The target was the CRISPR-associated protein Cas5, Hmari subtype, from Eubacteriales: MKCLVFKVRGDYARFRKSYTTTSALTYLLIHPVAVRGLIGAMLGIDREKLYEKTKDIEVAIQVVNQVRKDMQSFNLVNMKANDKIFRFPSNVEFLRNVEYRIFIKAEDKTLYEIDNCIKQGEYIFTPYLGSSEHIAKIEYEGIYNCEKLNAGNYKVISAVSLEENKIYFGDSDIILMTDNIPTRRDIDREYIEYKKVIFATNENTINVGTENCYKVGGYNVIFI

The starting design was a 64-residue minibinder: MRVEIDPKDPADEAYVRELQRMADEVLRENADSDDMDGVLMQLIVVMQDFAREHGVDLAMRVRP

Structure prediction before any mutation:
Amino acid sequence: MKCLVFKVRGDYARFRKSYTTTSALTYLLIHPVAVRGLIGAMLGIDREKLYEKTKDIEVAIQVVNQVRKDMQSFNLVNMKANDKIFRFPSNVEFLRNVEYRIFIKAEDKTLYEIDNCIKQGEYIFTPYLGSSEHIAKIEYEGIYNCEKLNAGNYKVISAVSLEENKIYFGDSDIILMTDNIPTRRDIDREYIEYKKVIFATNENTINVGTENCYKVGGYNVIFI
Amino acid sequence: MRVEIDPKDPADEAYVRELQRMADEVLRENADSDDMDGVLMQLIVVMQDFAREHGVDLAMRVRP
């Protein structure tokens, strides 16, 4: 089995939390749904076909850079009766200086199509990090053997879903963050599955007892 | 085993100090647990969820 590995970088990113109306919050990392959207842009997949063409792509994510979240204020303009304009400040969350290593597992035809696209650096649509103004810089790393490991304890570089996996802290000296991220979207573009994940940054690994670890290019990862 | 919460923004220092006190208390109350990894994981998740509801994302350092 083969796995494609590439890096994604950006000066800014925003992975919008859709359940808020007044505050524009972001997830702390790129999530699998956003990765499938990124791939769809690279391959020029129409929005109507995106679900069917990307639903079986499995994703593991390493958060490379320390998370840096920022706020940007905007004035919203509301029209009211009597021709008066009221301005309401609104805060929009953004991530700064993001870098992710993405691990893709998919059917061979799809995998090699993505591999060729990234290797040539020729994208049908410009890939972006959440919002179209946040252009993604893609760096090809390679296609590697992807071996499912036996149940056991491993040092995992990727974000780890807390469901089905046991974290062992031991003698670790490590900085950790968690988030509850969307992992699947339905055909109507609604998020239908969320997973709570834990992750480290700066090339740190997490000790994990798991049945779902894969070895890819010298890395231990868990697809989420 | 200890948890340290890093107040990246000086404006959050008092809030983070209170969160640190609560974390220390939870670890102290569960010091005899047979599953300290489980206690610590639950602590991290609960603290980060709680802080996030108050507009603060935590980076939590786990130390020996």

The site centered on target residues L162 to N180, together with K196 and I198. The binder's second helix lay across hydrophobic side chains there, including target F169, while its second strand paired with the backbone of target I174 and L176. All structures, and every gain, loss or tie in binding, were computational estimates rather than measurements. Below, target residues are labeled as such, and all others belong to the binder.

## Step 1: L40K+M60E

By the model's reckoning, L40K+M60E bound far more weakly than the starting design. L40 had rested against target F169, and M60 had paired with the backbone of target L176. No reliable pose emerged, perhaps because both substitutions put charges in place of hydrophobic side chains.

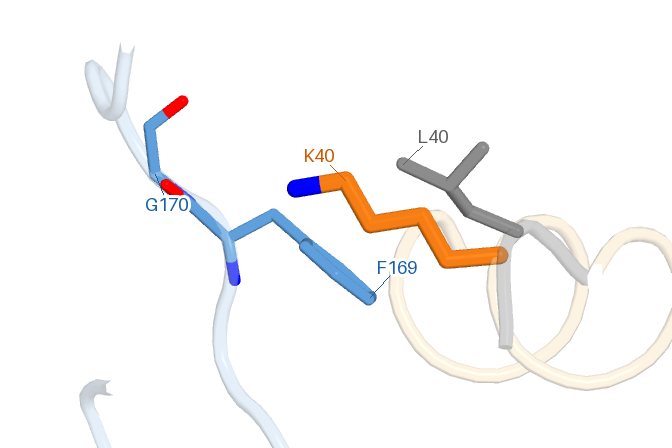
L40K overlaid on the earlier pose near target F169 and G170, with the old side chain gray, the new one orange and target residues blue. Here and below, any dashes link polar atoms that lie close in one sampled model; the text goes by what most predictions agree on, which may be fewer bonds.

## Step 2: M41N+R52Q

With M41N+R52Q, the predicted verdict was a large improvement, and this became the working design. N41 gave up methionine's broad hydrophobic contact but hydrogen-bonded to the backbone of target I167. Q52 traded a salt bridge with target D179 for a hydrogen bond to target N180, and removed a positive charge near target K17. L58 also formed a backbone hydrogen bond with target T178. Either substitution could have driven the gain.

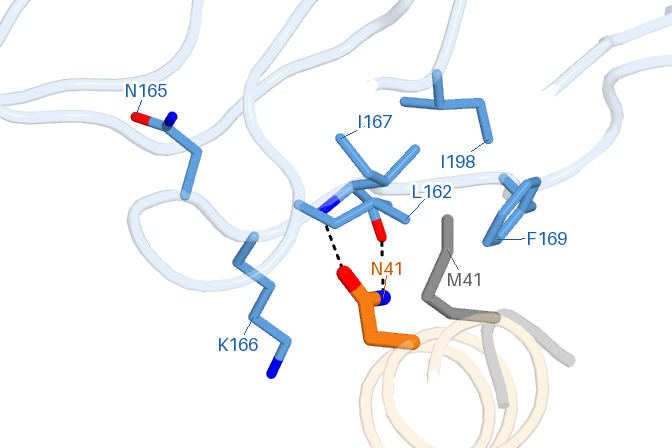
M41N among target L162, K166, I167, F169 and I198.

## Step 3: V16A+A51N

After V16A+A51N, the binder was predicted to bind more tightly, and both substitutions were kept. Position 16 made no steady target contact in either form, and N51 only grazed target T178. Small rearrangements occurred elsewhere, but the contacts did not clearly explain the gain.

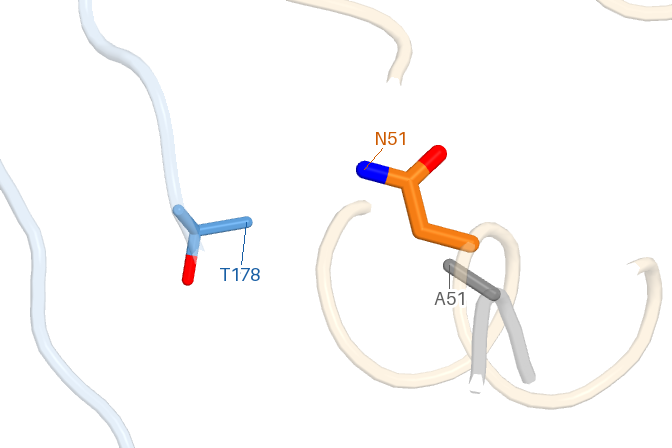
A51N beside target T178.

## Step 4: V46M+D57S

The model rated V46M+D57S about as good a binder as the working design, which was retained. Position 46 stayed clear of the target. S57 still touched target L28 and replaced the salt bridge to target K69 with a hydrogen bond. Shedding the charge near acidic target E93 and D179 may have offset that loss.

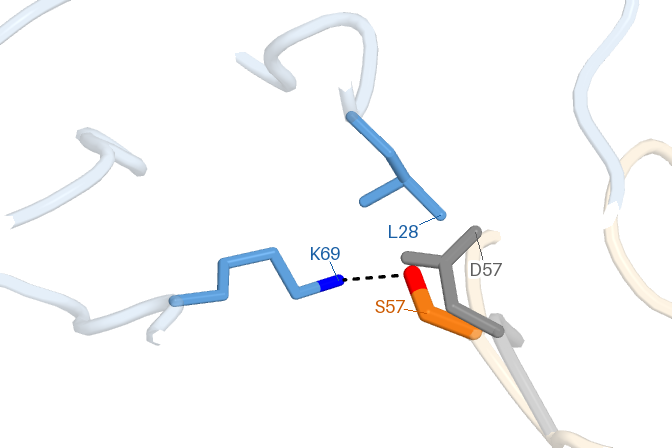
D57S beside target L28 and K69.

## Step 5: N41M+N51A+Q52R

For N41M+N51A+Q52R, the forecast was severely impaired binding. These reversions left only A16 from the earlier changes, and the binder adopted a different pose. M41 lay against target M177 and T178, A51 against target F169, and R52 reached the backbone of target S172. The amides together may have helped fix the helix in place.

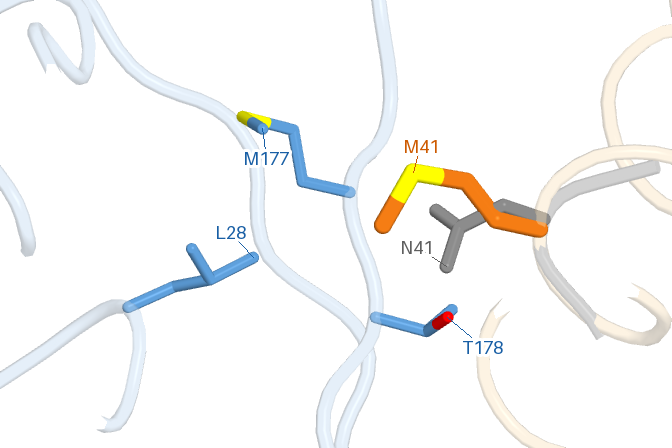
N41M near target L28, M177 and T178, with the old binder overlaid on the new pose.

## Step 6: L40I+P64Y

After L40I+P64Y, the binder was expected to hold far more loosely. L40 had contacted target F169, and P64 target D171 and S172, but the variant could not be placed reliably. Isoleucine's branching may have suited the helix poorly, or tyrosine may have crowded the target loop.

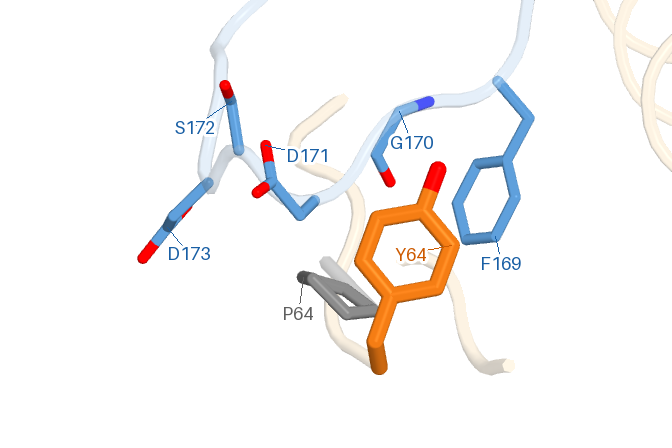
P64Y overlaid on the earlier pose beside the target loop from F169 to D173.

## Step 7: N51L+V62T+P64R

By the model's reckoning, N51L+V62T+P64R was a much weaker binder than the working design. Its pose was uncertain. Threonine introduced a hydroxyl where V62 had met target F169, arginine replaced the compact proline beside target D171, and leucine removed an amide near target T178. The damage could not be assigned to any one change.

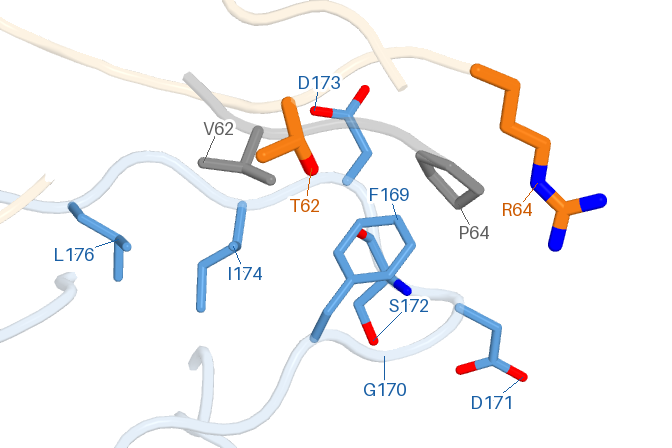
V62T and P64R overlaid on the earlier pose near target F169 to I174 and L176.

## Step 8: N41V+D57N

With N41V+D57N, the predicted verdict was impairment. V41 only brushed target I167 and could not supply asparagine's side-chain hydrogen bond. N57 touched target L28 and hydrogen-bonded to target K69, much as the tolerated serine had, making position 41 the likelier cause.

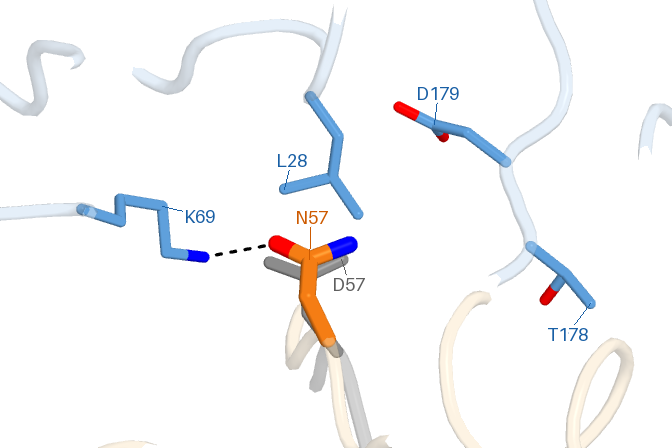
D57N near target L28, K69, T178 and D179.

## Step 9: D37S+R61K

After D37S+R61K, the computed binding was much looser. The pose shifted, and S37 lost aspartate's contact with target Y168 and its hydrogen bond to the backbone of target F169. K61 still lay against target I175 but no longer formed a salt bridge with target D173. Conserving the charge had not conserved the interaction.

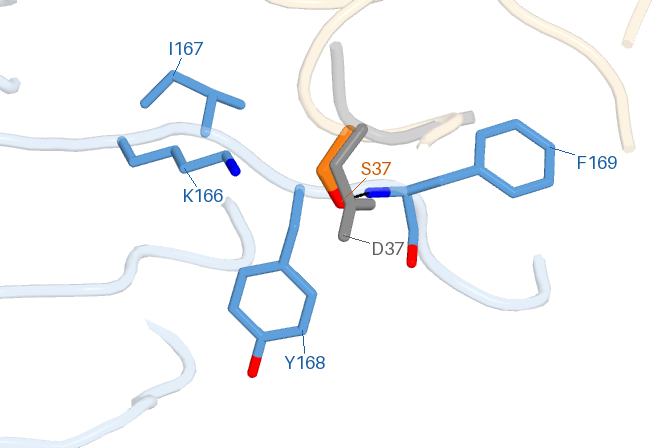
D37S near target K166, I167, Y168 and F169.

## Step 10: D6L+I44L+Q48H

The model judged D6L+I44L+Q48H a stronger binder, and it became the working design. L6 made a new contact with target I175. L44 kept target I198 and exchanged target I167 for target L162 and L176. H48 lost glutamine's hydrogen bond to target T178 but spread across target T178, D179, N180 and K196, while Q52 hydrogen-bonded to target D179. Fuller hydrophobic packing plausibly contributed, although no substitution was tested alone.

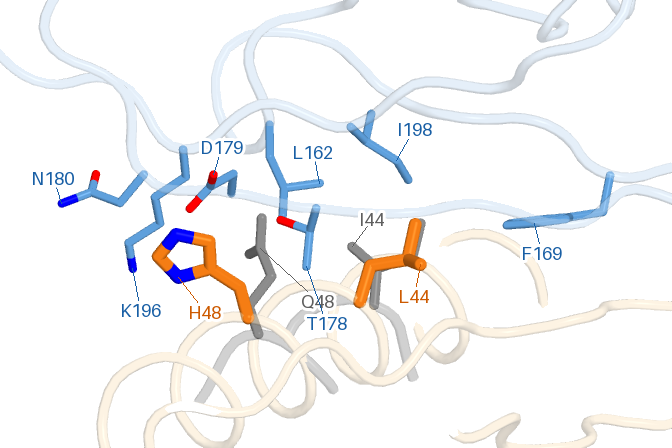
Q48H and I44L among target L162, F169, T178, D179, N180, K196 and I198.

## Step 11: D35Y+V45K+R61Y

For D35Y+V45K+R61Y, the forecast was a large loss of binding. The salt bridges from D35 to target K166 and from R61 to target D173 vanished, as did V45's contact with target L162. In the shifted pose, Y35 and K45 found no steady partners, and Y61 only skimmed target K166.

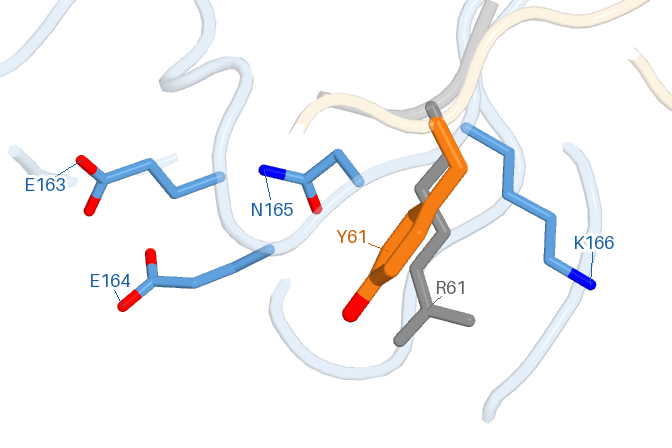
R61Y near target E163 to K166, with the old binder overlaid on the new pose.

## Step 12: L44E+M47I+D49E

After L44E+M47I+D49E, the binder was predicted to bind far more loosely. No dependable pose was found. M47 had touched target T178, and D49 had paired with target K196. The most suspect change was L44E, which put a carboxylate where leucine had nestled among target L162, L176 and I198.

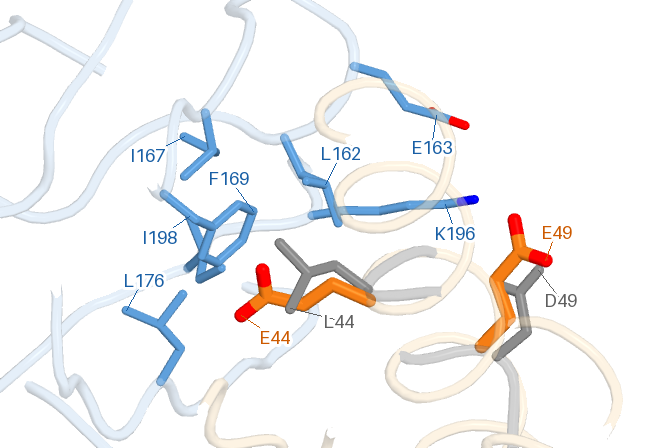
L44E and D49E overlaid on the earlier pose near target L162, L176, K196 and I198.

## Step 13: N41Q+H48R+R61A

By the model's reckoning, N41Q+H48R+R61A was far weaker than the working design. Its placement was unresolved, so the reasons were conjectural. Glutamine may have been too long for N41's bond to target I167, arginine may have been repelled by target K196, and alanine could not pair with target D173.

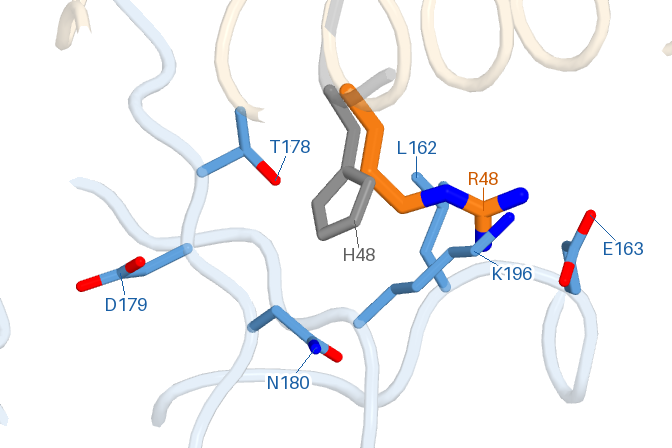
H48R overlaid on the earlier pose near target T178, D179, N180 and K196.

## Step 14: L44P+H48F+V62A

With L44P+H48F+V62A, the predicted verdict was severe impairment. F48 and A62 kept their predecessors' partners, but P44 lost target L162 and L176, touching target F169 and I198 instead. The salt bridges from D35 and D49 also disappeared. Proline cannot donate a backbone hydrogen bond and may have distorted the helix.

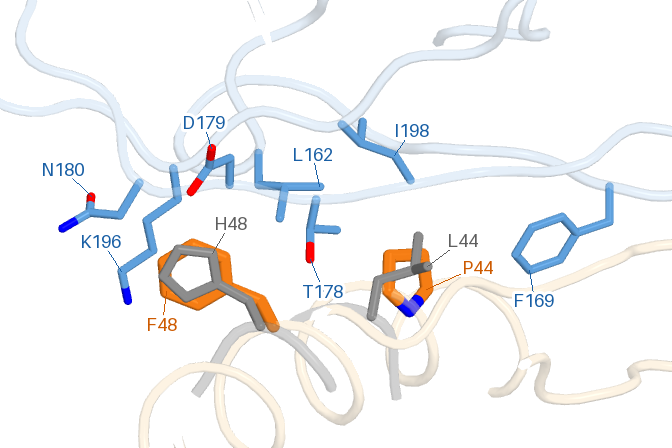
H48F and L44P near target L162, F169, T178, K196 and I198.

## Step 15: M47H+V62A

After M47H+V62A, binding was expected to be much weaker. H47 touched target T178 as methionine had. A62 kept its backbone pairing with target I174 but no longer reached target F169. Every variant lacking V62 had fared badly, suggesting that its hydrophobic bulk mattered, although it was never changed alone.

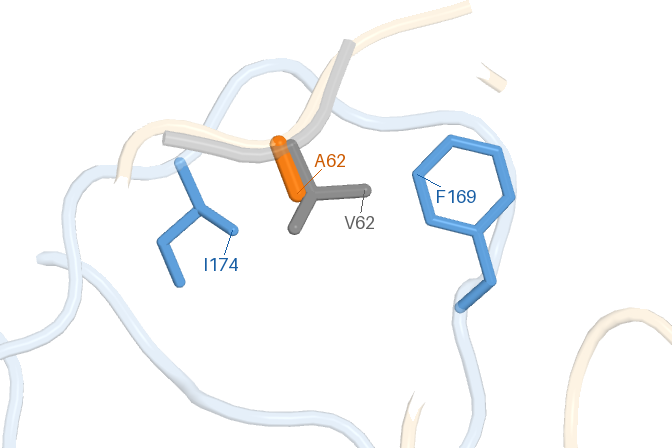
V62A beside target F169 and I174.

## Step 16: D37L+D57E

The model rated D37L+D57E a weaker binder than the working design. E57 preserved the contact with target L28 and the salt bridge to target K69. L37 lay against target K166 and Y168 but lost the hydrogen bond to the backbone of target F169. As with serine, that missing bond was a plausible cause.

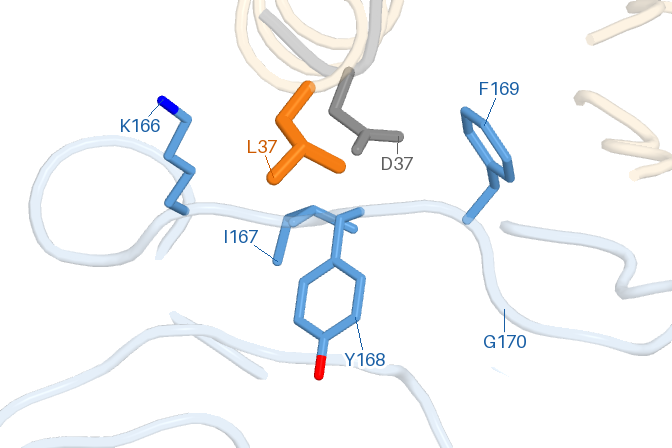
D37L beside target K166 to G170.

## Step 17: K8P+H48Q

For K8P+H48Q, the forecast was essentially unchanged binding, and the working design stood. Position 8 had no steady target contact either way. Q48 recovered its hydrogen bond to target T178 but lost histidine's contacts with target D179 and N180. The tie suggested that the earlier gain owed more to L6 or L44 than to H48.

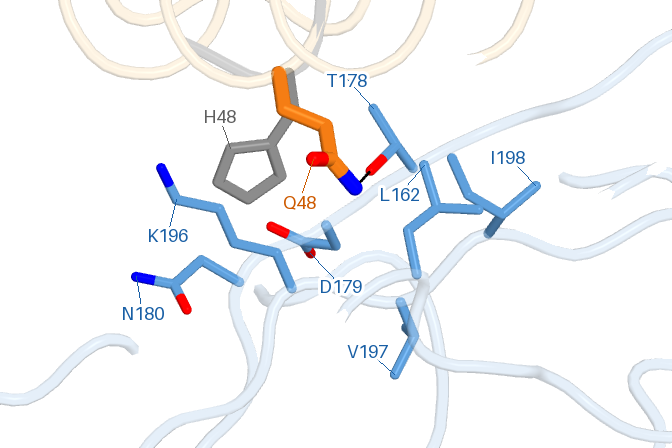
H48Q near target T178, D179, N180, K196 and I198.

## The final design and its site

The best design came from step 10 and carried D6L+V16A+M41N+I44L+Q48H+A51N+R52Q. It had a confidently modeled interface and was predicted to bind far better than the start: MRVEILPKDPADEAYARELQRMADEVLRENADSDDMDGVLNQLLVVMHDFNQEHGVDLAMRVRP

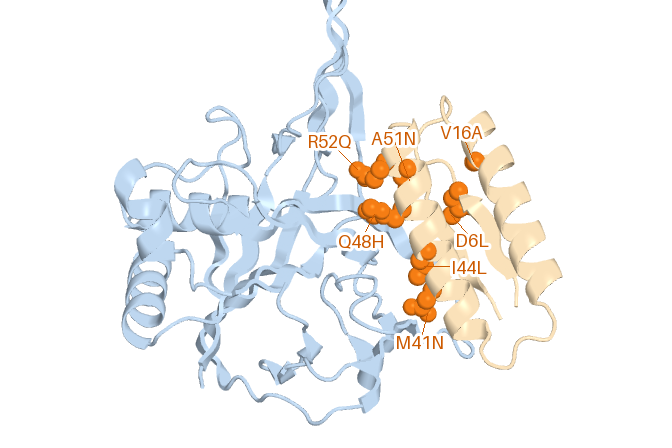
The final complex, with the target pale blue, the binder pale orange and side chains that differ from the start as orange spheres.

The predictions favored a hydrophobic center, with L40 and V62 against target F169, L44 among target L162, L176 and I198, and L6 on target I175. Around it they favored short polar side chains bonding to exposed target backbone, D37 at target F169 and N41 at target I167. The second strand paired with target I174 and L176, with R61 bridging to target D173 and a compact P64 at its end. Histidine or glutamine suited position 48, and glutamine suited position 52 near target D179 and N180, while position 57 tolerated serine in place of aspartate.

Because substitutions came in groups, these preferences remained inferences. The predictions argued against charges in the hydrophobic center, proline within the contact helix, a smaller or more polar residue at position 62, and giving up the polar anchors at positions 37, 41 and 61.